Designing a minibinder against a Sphingomonas thioredoxin family protein

The target, a thioredoxin family protein from Sphingomonas (possibly one domain of it): MRVTNIILAVLAMTASADVQANGFRSFEPSTFATIQQHQSPAIVFVHATWCPICKSQEATIKKLLATPRFKNVSVLTIDFDSQKQLWQKFGATAQSTIIGFHGRRETSRLAYETDPAKIEAVLASTLR

The starting design, a 63-residue minibinder: SEEEIKSKEYKNMVPYDDGNEFYIYRMLLKDGKLTVIDNDDGPELSDEEIEEMTEEVIEELLQ

Here is the predicted structure of the unmutated complex.
């Protein structure tokens, strides 16, 4: 079995996968813990690829993140279909759920909502 | 203000990793004290851990 060089190639490919300042990244416990240690604003976004409401929410969130007010809000995504045990830990029950945090504190949440003003209100809640 | 903190309840979700599993502890800050509402079937937090977390949460709210 010849696996020695395969590991190096895989690591090089994964090293270029970067979650930049746009804030969208897959939920990881270590990332969430770091955000809490810094008392930083974040949202947890439970989404599904088949979900048109989720697509609308994602577009609105990305637009908001591009503004100076919300550029530092982290977005941690959870896949509704494959990560049920994870989103249940947050008390979510549906895809299209957005939960706002300021550090450890849950500040607001919504589900099944596409109104940009209501989504903005959740992001705004994370700033305080 | 400390008066506002004492008069309100605050939901906190705290990750805990014991080296084998990942847990989300749902905690409630009430009357200036954190209590564990749901430990996600994870280990009990020590009194020292809860006290340290309580101080951090209150400090954050006072900013």
């Amino acid at each position: 079995m010849r696996v020695t060089n395969i590991i190096l190639a895989v690591l090089a490919m994964t090293a270029s996968a970067d979650v930049q300042a746009n804030g969208f990244r897959s939920f990881e416990p270590s990332t969430f813990a770091t955000i809490q240690q810094h008392q930083s604003p974040a949202i947890v976004f439970v989404h599904a690829t088949w979900c048109p409401i989720c697509k609308s929410q994602e577009a609105t969130i990305k637009k908001l993140l591009a503004t100076p007010r919300f550029k530092n809000v982290s977005v941690l995504t959870i896949d509704f279909d494959s990560q049920k045990q994870l989103w249940q830990k947050f008390g979510a029950t549906a895809q299209s759920t957005i939960i706002g945090f300021h550090g450890r504190r849950e500040t607001s949440r919504l589900a099944y909502e596409t109104d940009p003003a209501k989504i903005e209100a959740v992001l705004a809640s994370t700033l305080r | 203000s400390e008066e506002e903190i004492k008069s309100k309840e605050y939901k906190n979700m705290v990750p805990y990793d014991d080296g084998n599993e990942f847990y989300i502890y749902r905690m409630l800050l009430k009357d200036g004290k954190l209590t564990v509402i749901d430990n996600d079937d994870g280990p009990e937090l020590s009194d020292e851990e809860i006290e340290e977390m309580t101080e951090e949460v209150i400090e954050e709210l006072l900013q």

The target site combines helix residues (P29, F32, A33, Q36, L86, K89, F90), strand residues (F101, R105, E106, R109) and loop residues (F27, Q39, G91, R104). All structures and binding outcomes here are computed, and none has been checked by experiment. Each candidate is one binder mutation made on the current lead, the best design so far. That is initially the starting design, which the model cannot place on the target with confidence.

1. D40E, in a binder loop, ranks worse than the starting design. Glutamate keeps the negative charge and adds a methylene to its reach. Neither version docks convincingly, so there are no reliable contacts to explain the drop. D40 stays.

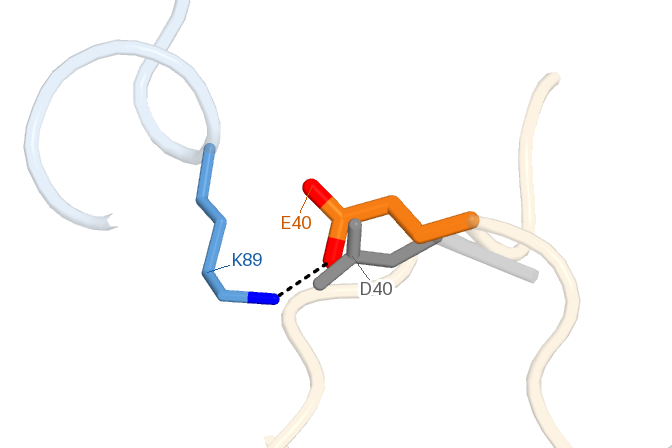
D40E near target K89, with the old side chain in gray, the new one in orange and target residues in blue. The close-ups each come from a single predicted structure, whose polar contacts are dashed; the text follows the consensus of the predictions, so the two can differ.

2. F22N, in the binder's second strand, reduces predicted binding. A large aromatic ring gives way to a small polar amide. Losing hydrophobic surface could be the cause, but with the placement uncertain before and after, that is only a guess. F22 is kept.

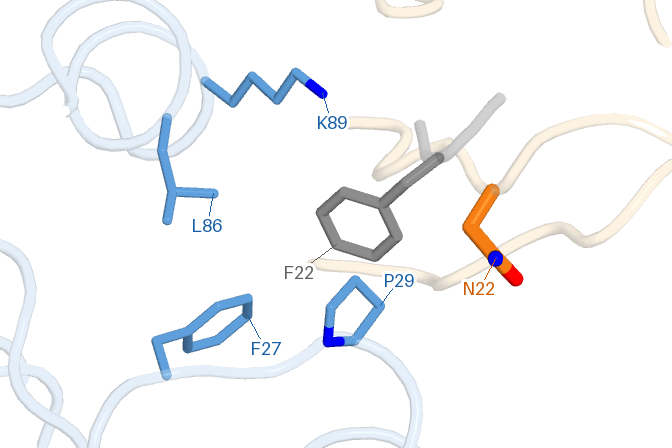
F22N with target F27, P29, L86 and K89.

3. With N12Y, in the first strand, the modelled interaction gets much stronger. The binder now has a well-defined pose, in which Y12 rests against target R104 and R105. A tyrosine ring offers a broad face to arginine's aliphatic stem and flat guanidinium group, which probably provides an anchor that asparagine could not. This becomes the current lead.

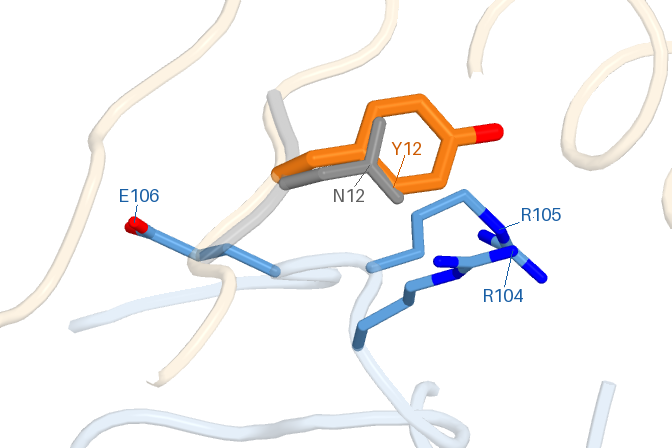
N12Y with target R104, R105 and E106.

4. E49I, in the second helix, leaves predicted binding essentially unchanged. The glutamate has no consistent partner on the target, while isoleucine meets target V3. That hydrophobic contact lies outside the main site and seems to add little, so the mutation is not adopted.

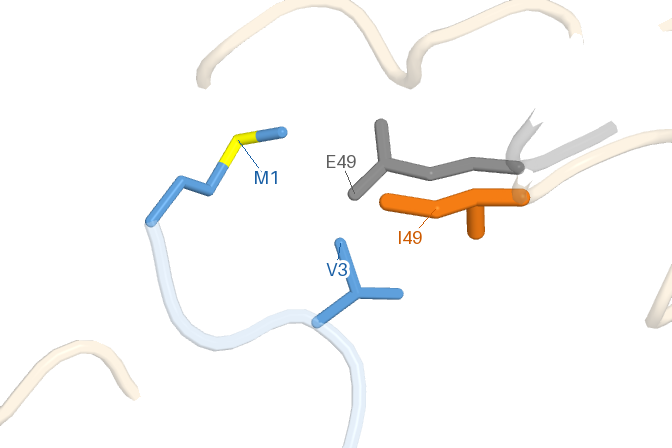
E49I with target M1 and V3.

5. D17N, in the first strand, ranks about level with the current lead. The mutation removes a charge while keeping nearly the same shape. Neither residue holds a lasting contact with the target, which fits the neutral result. D17 remains.

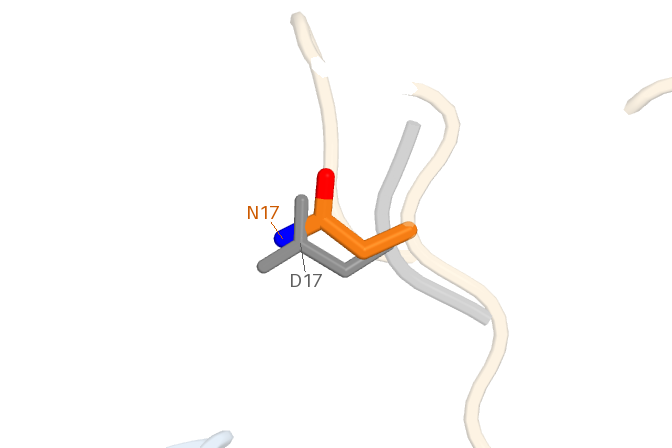
D17N, with no target residue close enough to be drawn.

6. I24H, in the second strand, sharply reduces predicted binding. Isoleucine sits against target F32, K89 and F90, whereas histidine only grazes F27 and K89. The damage spreads: binder P15 loses target F32, and binder F22 loses both its packing on target F27 and its backbone hydrogen bond to K89. A polar imidazole appears to suit this greasy patch poorly, unsettling its neighbors too. The mutation is discarded.

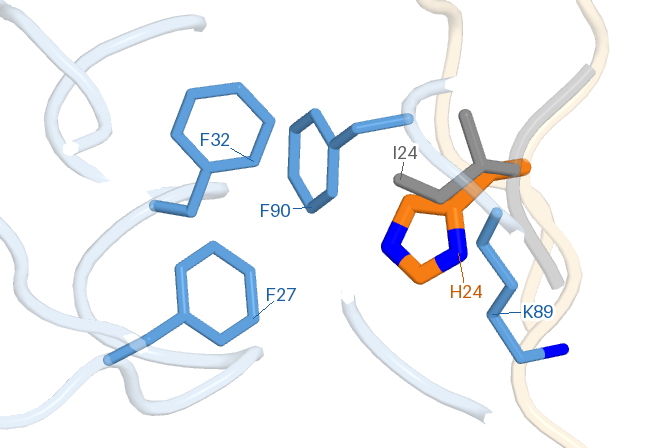
I24H with target F27, F32, K89 and F90.

7. I24L, at the same position, improves predicted binding. Leucine keeps the packing on target K89 and F90 but gives up F32, so the contacts alone do not explain the gain. It is similarly hydrophobic but branches farther from the backbone, which may let it fit more comfortably. The current lead now carries N12Y and I24L.

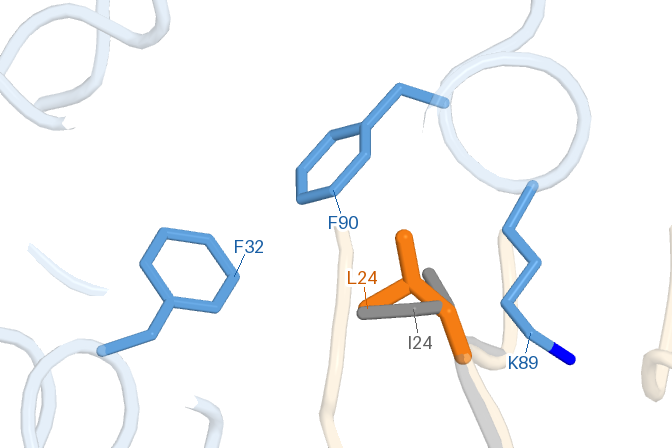
I24L with target F32, K89 and F90, the old binder laid onto the new pose.

8. V57Q, in the second helix, makes no real difference to the ranking. Valine brushes target R104, and the longer glutamine brushes both R104 and Q39. Elsewhere, binder V14 gains packing on R104 and binder R26 hydrogen-bonds to the backbone of target K89, but binder E60 loses its salt bridge to R104. These changes may roughly cancel, and V57 is retained.

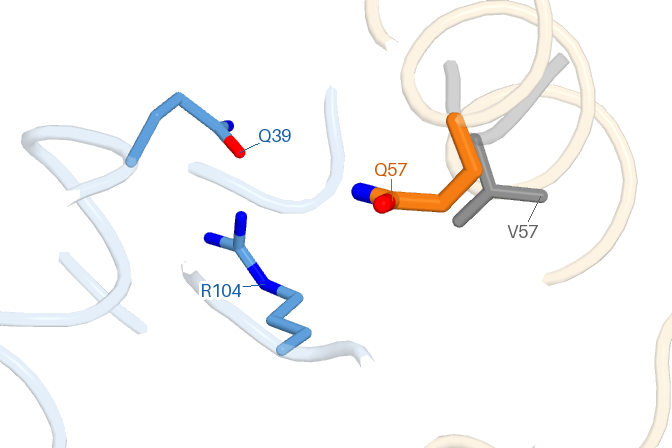
V57Q with target Q39 and R104.

9. For E49Q, the modelled interaction stays about as strong as before. Neither the acid nor the amide engages the target steadily. Taken with E49I, this suggests that position 49 has little say in the interface. The current lead keeps E49.

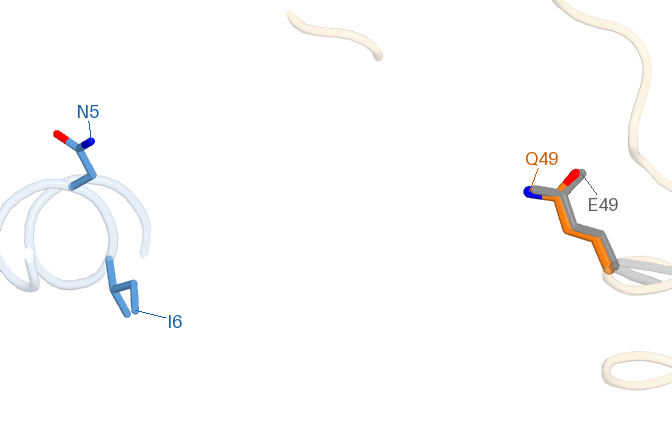
E49Q with target N5 and I6.

10. Y12V ranks far worse. Tyrosine's packing against target R104 and R105 is gone, and the model can no longer settle on a pose for the binder. Valine is hydrophobic and favors strands, but evidently that is not enough. Since asparagine also leaves the pose uncertain, the reach and flat surface of the ring are probably what matter. Y12 stays.

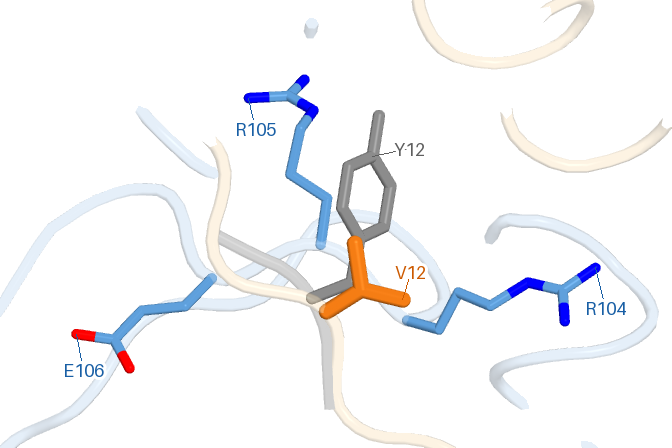
Y12V with target R104, R105 and E106.

11. E56Q, in the second helix, leaves predicted binding about where it was. The salt bridge to target R104 becomes a hydrogen bond to the same residue. A neutral polar partner seems to serve about as well as a charged one here, perhaps because water weakens surface ion pairs. With nothing gained, E56 is kept.

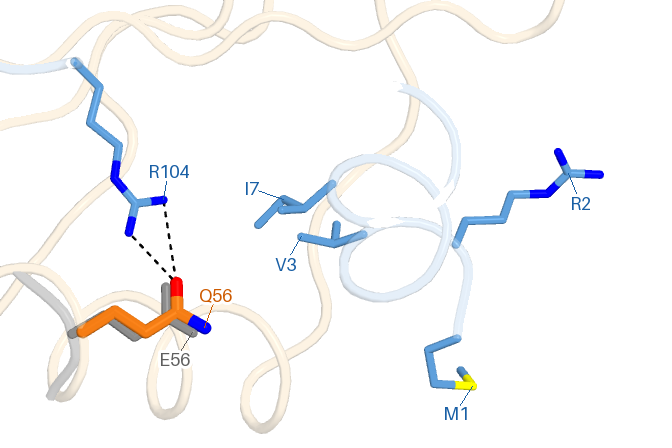
E56Q with target M1, R2, V3, I7 and R104.

12. D17S neither helps nor hurts the ranking appreciably. In the current lead, aspartate just skims target P29, and the smaller serine skims target V10 instead. Binder V14 also picks up packing on target R104, to no clear benefit. As with D17N, the position looks peripheral, and the mutation is left out.

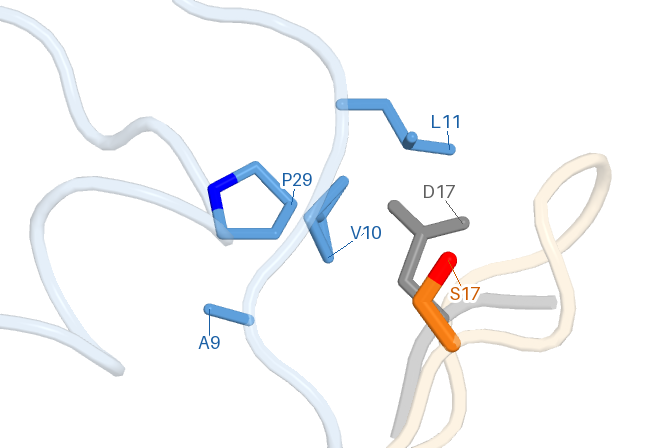
D17S with target A9, V10, L11 and P29.

13. With F22L, the modelled interaction gets much weaker. Phenylalanine spans target F27, P29, L86 and K89, and makes a backbone hydrogen bond to K89. Leucine holds on to P29 alone. It presumably lacks the size and flat shape to bridge this patch, and the earlier result with asparagine is consistent with a need for the ring. F22 remains.

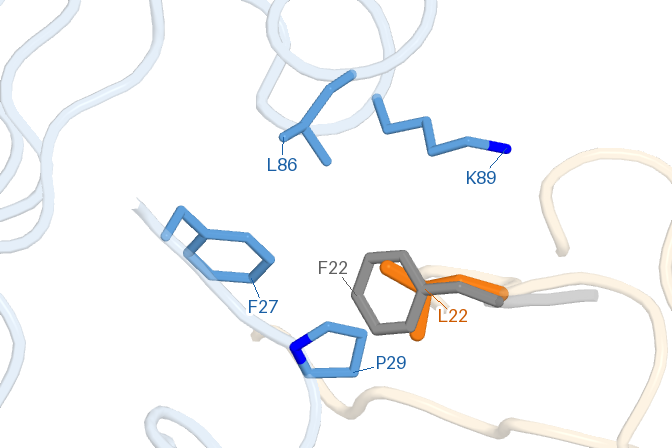
F22L with target F27, P29, L86 and K89.

14. L24Y reduces predicted binding. Tyrosine keeps target K89 and reaches F27 and F32, but loses F90. Binder F22 also comes away from target F27 and L86, and binder P15 from target A33. The bulky ring may be displacing its neighbors. Both ring-bearing residues tried here lose F90, while isoleucine and leucine keep it, which points to an aliphatic preference. L24 stays.

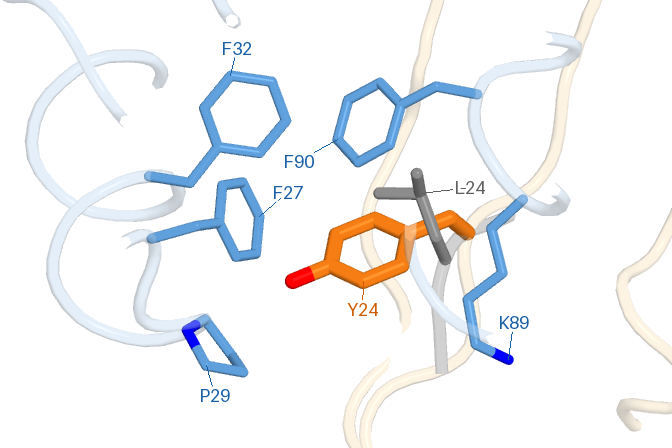
L24Y with target F27, P29, F32, K89 and F90.

15. P15I, in the first strand, makes the modelled interaction stronger. Isoleucine keeps proline's packing on target F32, A33 and Q36, extends it to P29, and adds a backbone hydrogen bond to Q36. Unlike proline, it has a backbone NH to donate and suits a strand well, either of which may help. Binder V14 now packs against target R104 and binder L24 against target F32, although binder F22 loses its backbone hydrogen bond to K89. P15I joins the current lead.

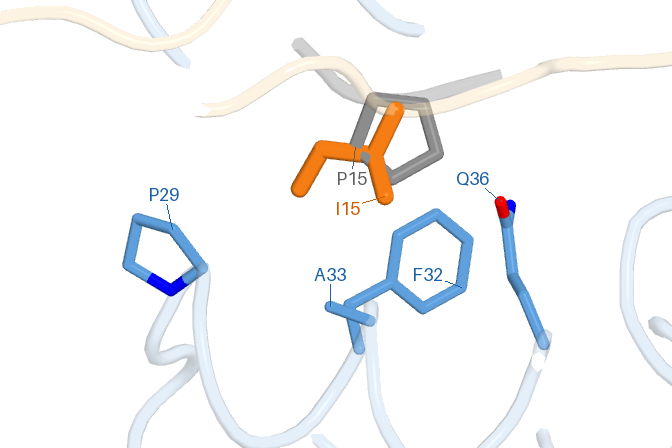
P15I with target P29, F32, A33 and Q36.

16. L61W, in the second helix, ranks worse. Both side chains lie against target R105, and binder F22 even recovers its backbone hydrogen bond to target K89, so the contacts do not account for the decline. The indole may simply be too bulky for this spot. L61 is retained.

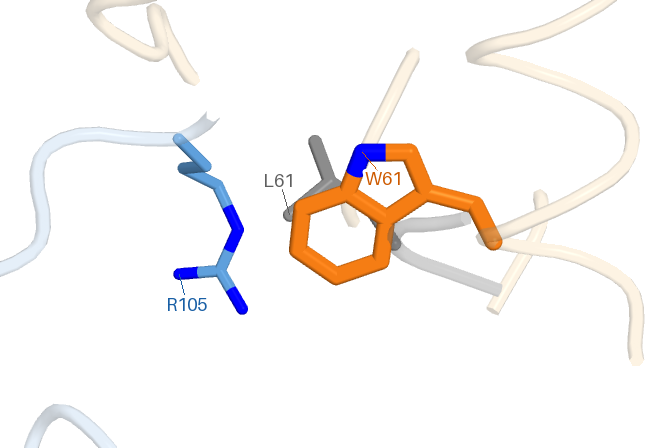
L61W with target R105.

The best design overall is candidate 15, which carries N12Y, I24L and P15I. It ranks far better than the start and has a confidently predicted interface.

Its sequence: SEEEIKSKEYKYMVIYDDGNEFYLYRMLLKDGKLTVIDNDDGPELSDEEIEEMTEEVIEELLQ

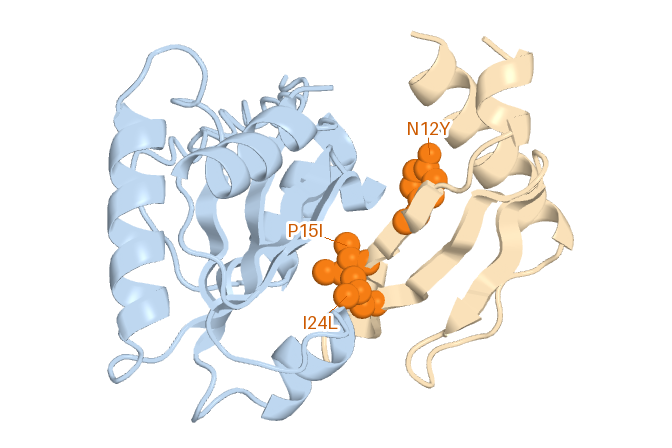
The whole final complex, with the target in pale blue, the binder in pale orange and the side chains that differ from the start as orange spheres.

For this target, the predictions favor a binder that covers both the arginine pair and the hydrophobic patch. On the arginine side, they favor an aromatic ring at binder position 12, with tyrosine lying against target R104 and R105. Binder Y10, V14 and L61 add packing on those arginines, and binder E56 and E60 form salt bridges with R104, though glutamine does about as well at 56. The first strand also pairs backbone to backbone with the target, binder K11 with E106 and binder M13 with R104, while M13 packs against target F90 and F101. Those two binder residues were never varied, so their importance is inferred from the model alone.

On the hydrophobic side, the predictions favor phenylalanine at 22 across target F27, P29, L86 and K89, leucine at 24 against F32, K89 and F90, and isoleucine at 15 along P29, F32, A33 and Q36. Binder D40 adds a salt bridge to target K89. They argue against small side chains at 12, leucine or asparagine at 22, histidine or tyrosine at 24, and tryptophan at 61. Glutamate at 40 also ranks worse, though it was tested only before there was a reliable pose. The mutations tried at 17, 49 and 57 offer no predicted gain.